# Designing a nanobody against a DUF503 protein

A tryptophan on a loop is the landmark of our site on the DUF503 domain-containing protein of Anaerobium acetethylicum. Nearby lies a stretch rich in glutamate that runs from a helix through a loop into a strand. The binder is a 115-residue nanobody, numbered sequentially rather than by an antibody scheme. All structures and binding effects here are computed, not measured, and may be mistaken.

Target: MVTGTAKITMYAPWVHSLKEKRMIVKSVCAKVRNKFNVSISEVEEQDTHQSIVLGLACVTGDAAFADRVIDHVLNFIEEITEAEIVDVKRELL

Starting nanobody: QVQLQESGGGLVQPGGSLRLSCAASGSISSFKMMGWYRQPPGKQREWVATIFRSGNLRYADSVKGRFAISRDNAKNTVYLQMNDLKPEDTAVYYCNAHRRFRKSWGQGTQVTVSS

Each mutant is built from the working design, the best so far, and compared with it. Mutations are always in the nanobody, and the residues they contact are the target's.

## 1. Phe52Ile, Arg100Thr, Lys103Ala

In CDR2, Phe52 rests against the target's Trp14 and Glu82. In CDR3, Arg100 hydrogen-bonds to Asn75 and Lys103 forms a salt bridge with Glu84. Replacing all three is predicted to impair binding severely. No reliable pose emerges, perhaps because an aromatic surface and polar links go together.

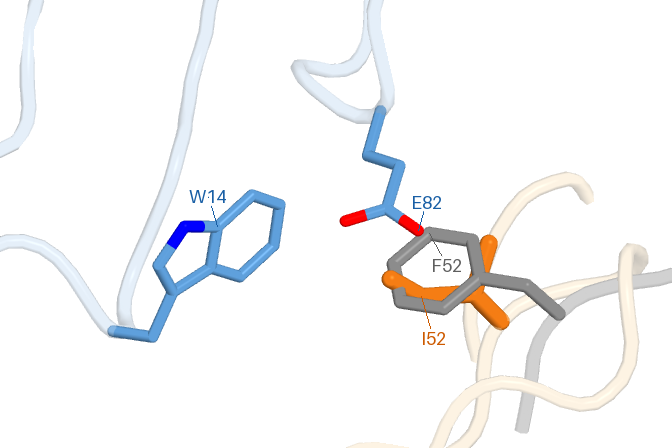
Phe52Ile beside Trp14 and Glu82, with the old side chain gray, the new one orange and target residues blue. In every panel, a dashed line is a polar contact in that particular model; the text counts only contacts that most of the models share.

## 2. Asn56Leu, Arg58Val, His98Ala

Asn56 and Arg58, both in CDR2, bond to Glu82, and Arg58 also lies against Trp14. His98 in CDR3 hydrogen-bonds to Glu78 and Glu84. The calculation strongly disfavors this mutant and cannot place it with confidence. Nonpolar replacements probably leave the glutamates short of partners.

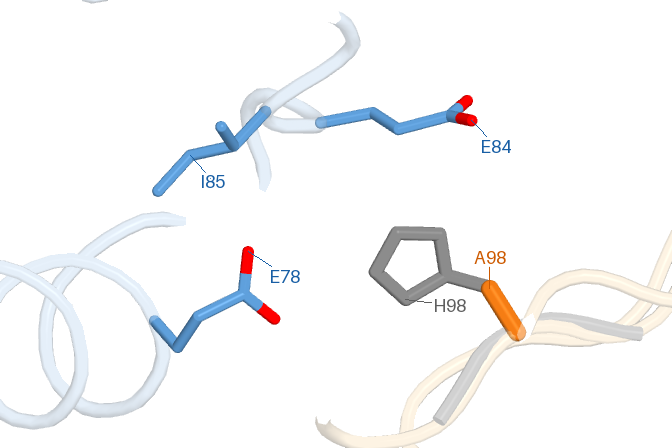
His98Ala, overlaid on the earlier pose, near Glu78, Glu84 and Ile85.

## 3. Lys32Arg, Met33Trp, Phe52Ala

Lys32 in CDR1 hydrogen-bonds to the backbone of Glu78, Thr81 and Ala83 and pairs with the charge of Glu78. Met33 touches Glu84, and Phe52 meets Trp14 and Glu82. A large reduction in affinity is expected, with no dependable pose. Arginine keeps the charge, but its broad tip may fit poorly among the backbone oxygens, while alanine offers Trp14 little surface.

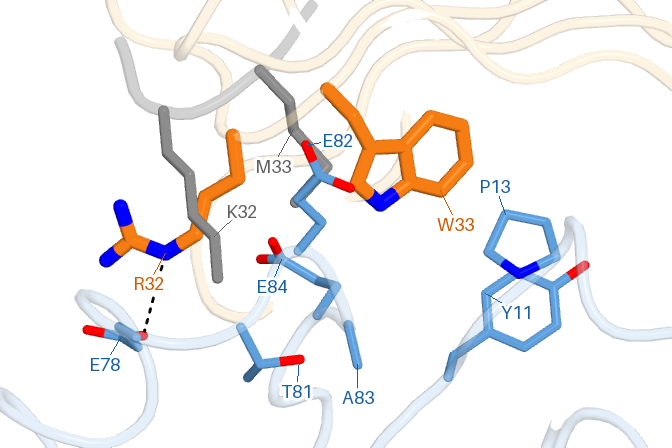
Lys32Arg and Met33Trp with Tyr11, Pro13 and the region from Glu78 to Glu84.

## 4. Met33Phe, Arg58Lys, Lys103Asp

Met33 and Lys103 both contact Glu84, while Arg58 spans Trp14 and Glu82. This combination is heavily disfavored by the calculation. Its placement is uncertain, so we cannot tell which mutation is responsible.

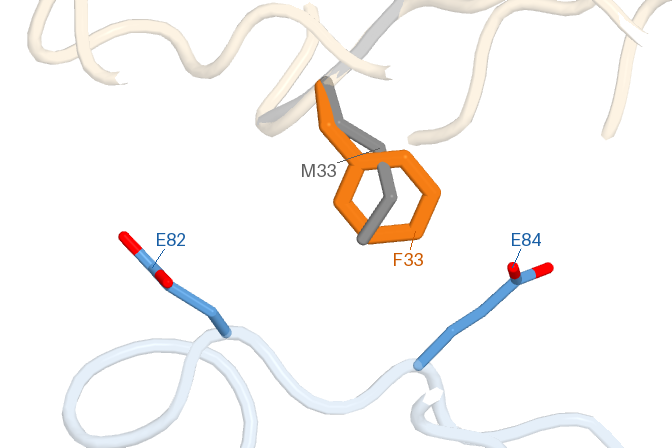
Met33Phe, overlaid on the earlier pose, near Glu82 and Glu84.

## 5. Lys32Val, Asn56Gly, Phe101Pro

Lys32 holds the backbone at the end of the target's helix, Asn56 bonds to Glu82, and Phe101 in CDR3 lies against Leu74, Glu78 and Ile85. Binding is predicted to be greatly impaired, and the complex is poorly defined. Valine cannot reproduce lysine's hydrogen bonds, and proline may distort CDR3.

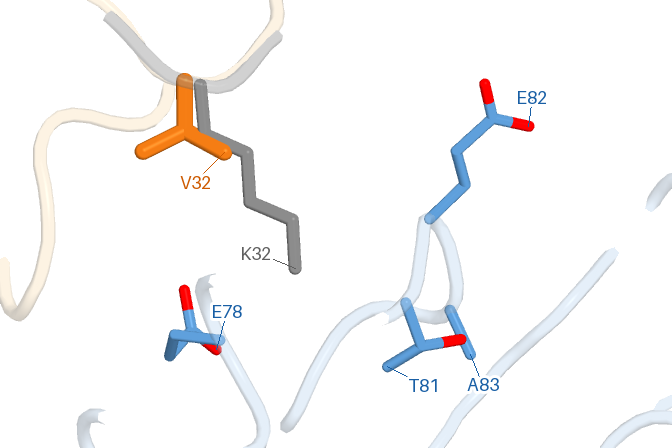
Lys32Val, overlaid on the earlier pose, with Glu78, Thr81, Glu82 and Ala83.

## 6. Arg58Gly, Arg100Ala, Phe101Tyr

Arg58 contacts Trp14 and Glu82, Arg100 reaches Asn75, and Phe101 covers Leu74, Glu78 and Ile85. The mutant is expected to reduce affinity sharply. No credible pose results, plausibly because removing both arginines costs contact area and positive charge against an acidic site.

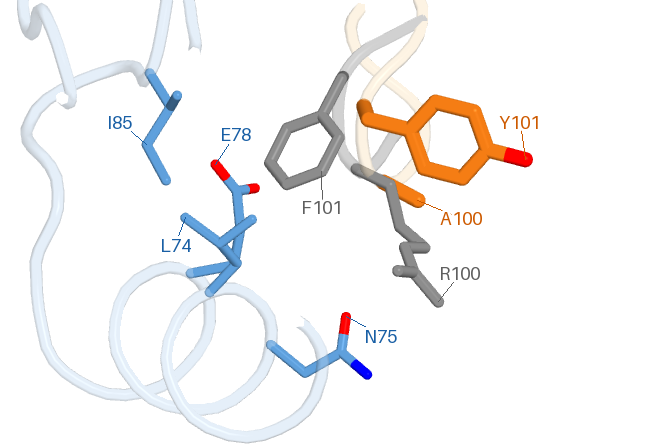
Phe101Tyr and Arg100Ala, overlaid on the earlier pose, near Leu74, Asn75, Glu78 and Ile85.

## 7. Phe52Asn, His98Asp, Phe101Arg

The phenylalanines lie against Trp14 and the Leu74 and Ile85 patch respectively, while His98 bonds to Glu78 and Glu84. The calculation disfavors this set by a wide margin and finds no convincing arrangement. Aspartate may repel the glutamates, and polar groups may suit the hydrophobic patches poorly.

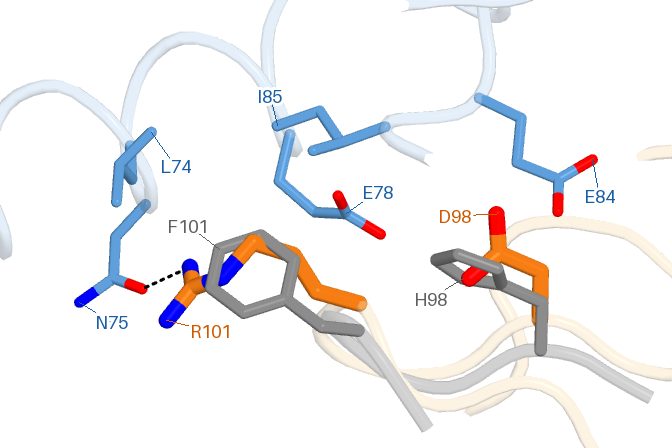
Phe101Arg and His98Asp with Leu74, Asn75, Glu78, Glu84 and Ile85.

## 8. Arg58Lys, Phe101Leu, Lys103Glu

Arg58 touches Trp14 and Glu82, Phe101 sits on Leu74, Glu78 and Ile85, and Lys103 pairs with Glu84. These mutations are predicted to improve binding greatly, and all three enter the working design.

The pose shifts. Leu101 makes a backbone-to-backbone hydrogen bond with Ile85 and lies along Val86 and Asp87, while Lys58 keeps arginine's contacts. Glu103 has no stable partner, but Lys32 now forms a salt bridge with Glu84. Met33 gains Tyr11, and His98 stops packing against Glu84. Pairing with the target's strand may explain the gain, though no mutation is isolated. Arg58Lys also appears in mutant 4, so its companions evidently matter.

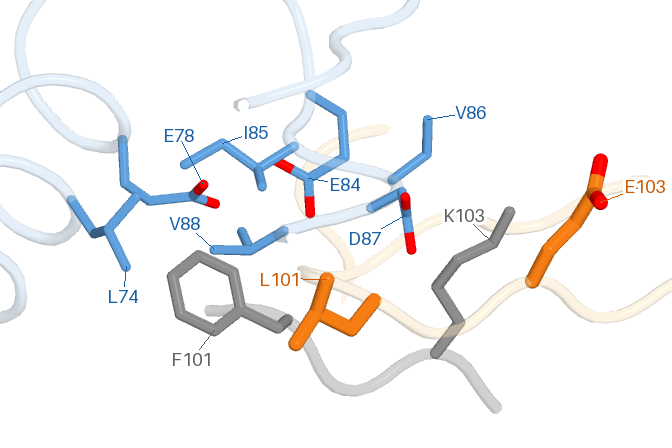
Phe101Leu and Lys103Glu with Leu74, Glu78 and the strand from Glu84 to Val88.

## 9. Met33Ile, Asn56Lys, Leu101Tyr

Met33 now touches Tyr11, Pro13 and Glu84, Asn56 bonds to Glu82, and Leu101 follows the strand. Predicted affinity falls steeply, and the pose becomes unreliable. Tyrosine may be too bulky for the strand pairing, or branched isoleucine may fit poorly at position 33.

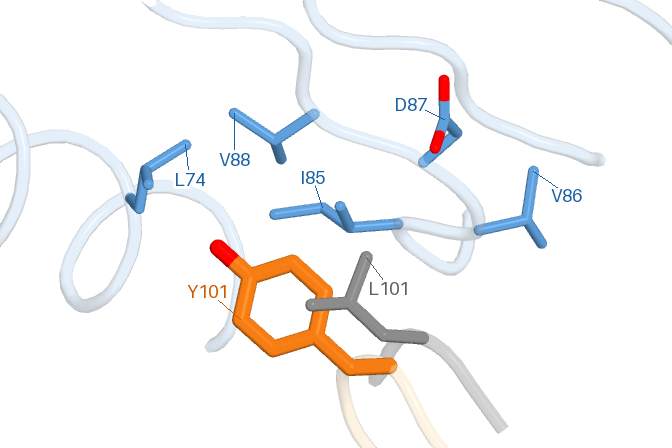
Leu101Tyr with Leu74 and the strand from Ile85 to Val88.

## 10. Lys32Asn, His98Glu, Leu101Glu

Lys32 bridges Glu78 and Glu84, His98 touches Tyr11, and Leu101 lies on Val86 and Asp87. This mutant is strongly disfavored by the calculation, with no settled pose. Removing a positive charge and adding two negative ones probably causes repulsion from the acidic surface.

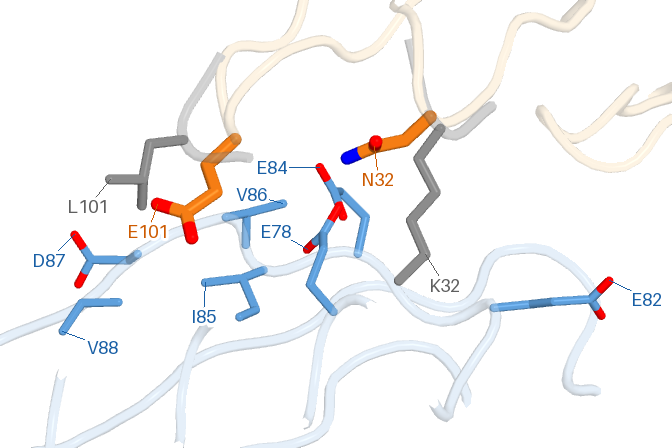
Lys32Asn and Leu101Glu, overlaid on the earlier pose, near Glu78, Glu82, Glu84 and the adjoining strand.

## 11. Met33Phe, Phe52Leu, Asn56Lys

Met33 contacts Tyr11, Pro13 and Glu84, Phe52 meets Trp14 and Glu82, and Asn56 bonds to Glu82. The mutant is expected to enhance affinity and becomes the working design.

Phe33 keeps methionine's partners and adds Trp14, Leu52 preserves the old contacts, and Lys56 only grazes Glu82. Thr50 now meets Trp14, His98 regains Glu84, and Leu101 packs against Ile85. Meanwhile, Lys58 loses its salt bridge and Arg100 its packing against Ile85. Fuller enclosure of the tryptophan is a plausible reason for the gain. Met33Phe and Asn56Lys each occur in an earlier disfavored mutant, so the credit belongs to this combination.

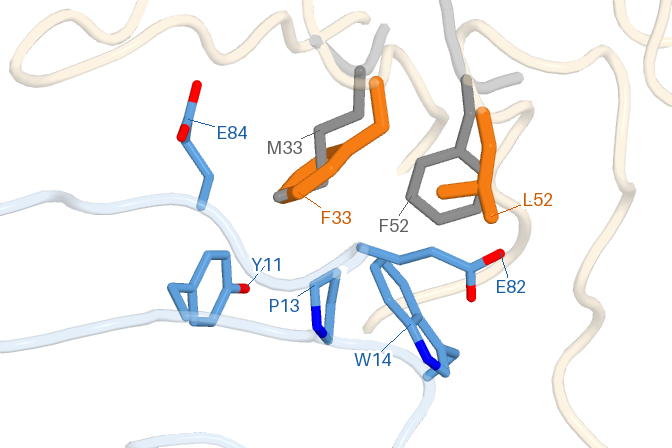
Met33Phe and Phe52Leu with Tyr11, Pro13, Trp14, Glu82 and Glu84.

## 12. Thr50Phe, Arg99Lys, Arg100Met

Thr50 in CDR2 touches Trp14, and Arg99 in CDR3 merely brushes Glu84 and Ile85. Arg100 lies on Leu74 and Glu78 and bonds to Asn75 and, through its backbone, Glu84. The changes are predicted to impair binding badly, leaving no trustworthy pose. Phenylalanine may crowd Trp14, and methionine cannot replace the bond to Asn75.

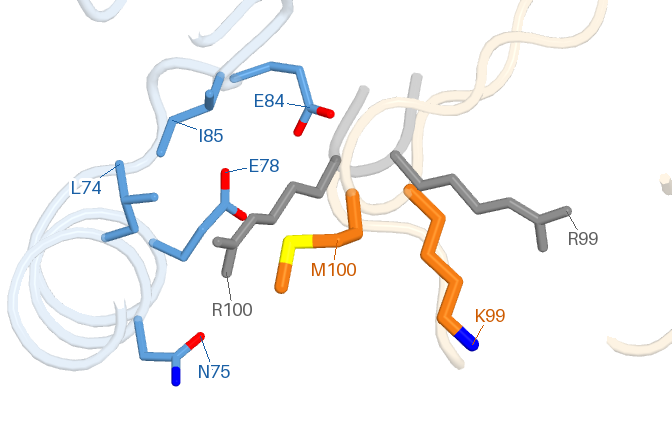
Arg100Met and Arg99Lys with Leu74, Asn75, Glu78, Glu84 and Ile85.

## 13. Leu52Gln, Arg100Phe, Leu101Phe

Leu52 contacts Trp14 and Glu82, Arg100 lies across the helix, and Leu101 pairs with the strand. The calculation heavily disfavors the mutant and leaves its orientation in doubt. Adjacent rings may crowd CDR3, while glutamine makes the surface facing Trp14 more polar.

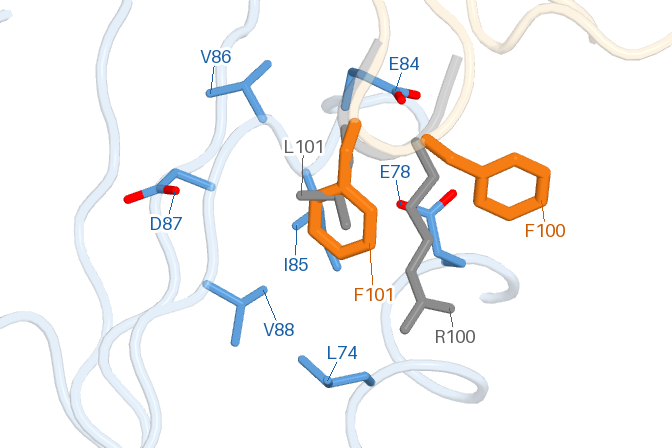
Leu101Phe and Arg100Phe with Leu74, Glu78 and the strand from Glu84 to Val88.

## 14. Phe33Asn, Leu52Asp, Arg99Asn

Phe33 and Leu52 both meet Trp14 and also touch Glu84 and Glu82 respectively, whereas Arg99 is peripheral. Affinity is expected to drop substantially, and no firm pose is found. The likely costs are lost hydrophobic cover for Trp14 and an acid placed beside Glu82.

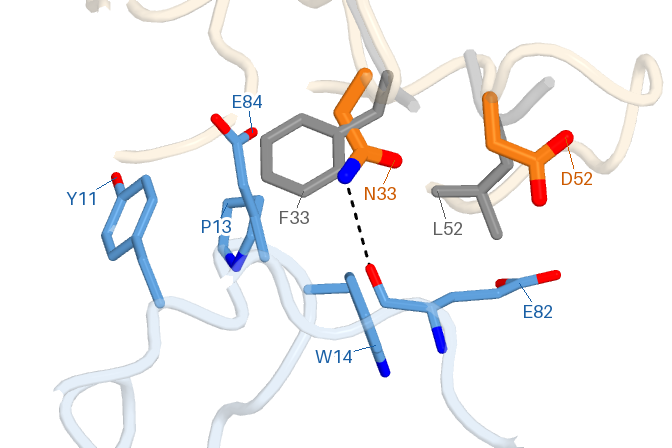
Phe33Asn and Leu52Asp with Tyr11, Pro13, Trp14, Glu82 and Glu84.

## 15. Lys32Ile, Thr50Arg, Leu101Ile

Lys32 bonds to backbone oxygens and glutamates, Thr50 touches Trp14, and Leu101 runs along Ile85 to Asp87. Predicted binding is much weaker, with an ambiguous pose. Losing the lysine's charged tip could be enough, so this says little about isoleucine at position 101.

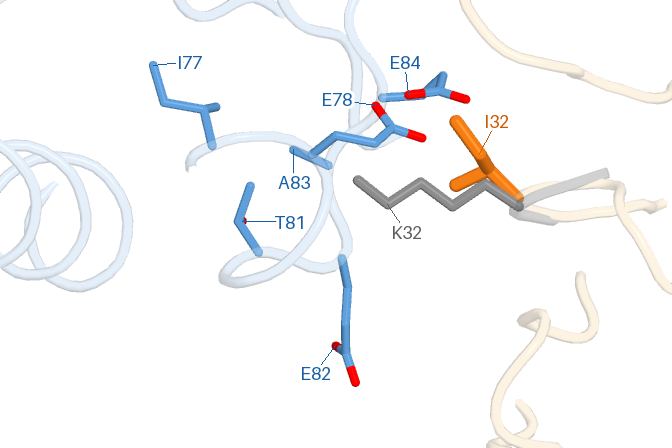
Lys32Ile, overlaid on the earlier pose, with Ile77, Glu78 and Thr81 to Glu84.

## 16. Lys32Arg, Arg100Phe, Leu101Phe

Lys32 sits between Glu78 and Glu84, Arg100 bonds to Asn75, and Leu101 to the Ile85 backbone. This set is strongly disfavored by the calculation and yields no secure placement. It shares both phenylalanines with mutant 13, which casts suspicion on that pair without clearing Arg32.

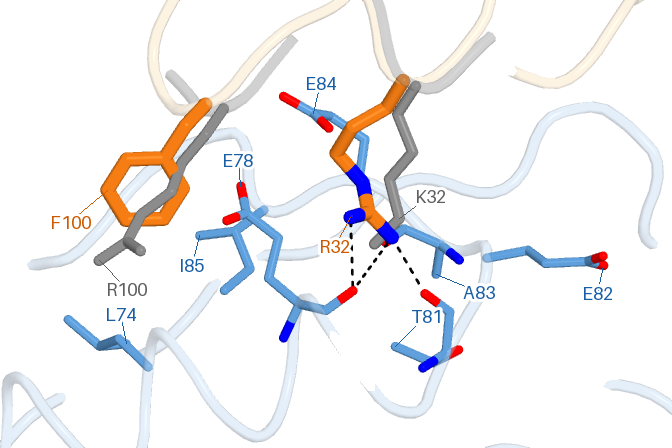
Lys32Arg and Arg100Phe with Leu74, Glu78 and Thr81 to Ile85.

## What the target wants from a binder

The best design is mutant 11, carrying Met33Phe, Phe52Leu, Asn56Lys, Arg58Lys, Phe101Leu and Lys103Glu. It is predicted to bind far better than the start, although its interface is modelled with only moderate confidence.

Final nanobody: QVQLQESGGGLVQPGGSLRLSCAASGSISSFKFMGWYRQPPGKQREWVATILRSGKLKYADSVKGRFAISRDNAKNTVYLQMNDLKPEDTAVYYCNAHRRLRESWGQGTQVTVSS

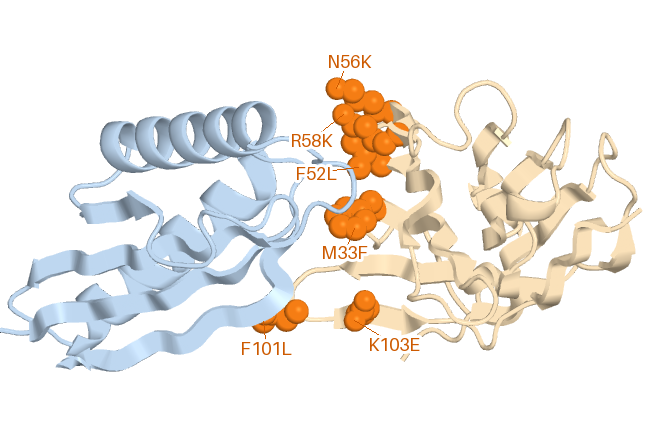
The final complex, with the target pale blue, the nanobody pale orange and side chains that differ from the start as orange spheres.

The predictions favor close, largely hydrophobic packing around the target's Trp14, supplied by the nanobody's Phe33, Trp47, Thr50, Leu52 and the stem of Lys58. The target's Tyr11 meets Phe33 and His98 and hydrogen-bonds to framework Tyr37.

At the acidic stretch they favor Lys32, whose slender, positive side chain reaches both backbone oxygens and the target's Glu78 and Glu84. In CDR3 they favor Arg100 against the helix and Leu101 along the strand, each also making a backbone hydrogen bond.

The disfavored combinations suggest avoiding replacement of Lys32 or Arg100, acids facing the glutamates, small or polar residues at position 52, bulk at 50, and rings at 101 once the strand is paired. Because mutations always come in groups, these preferences are inferences, and a side chain's predicted value can depend on the changes that accompany it.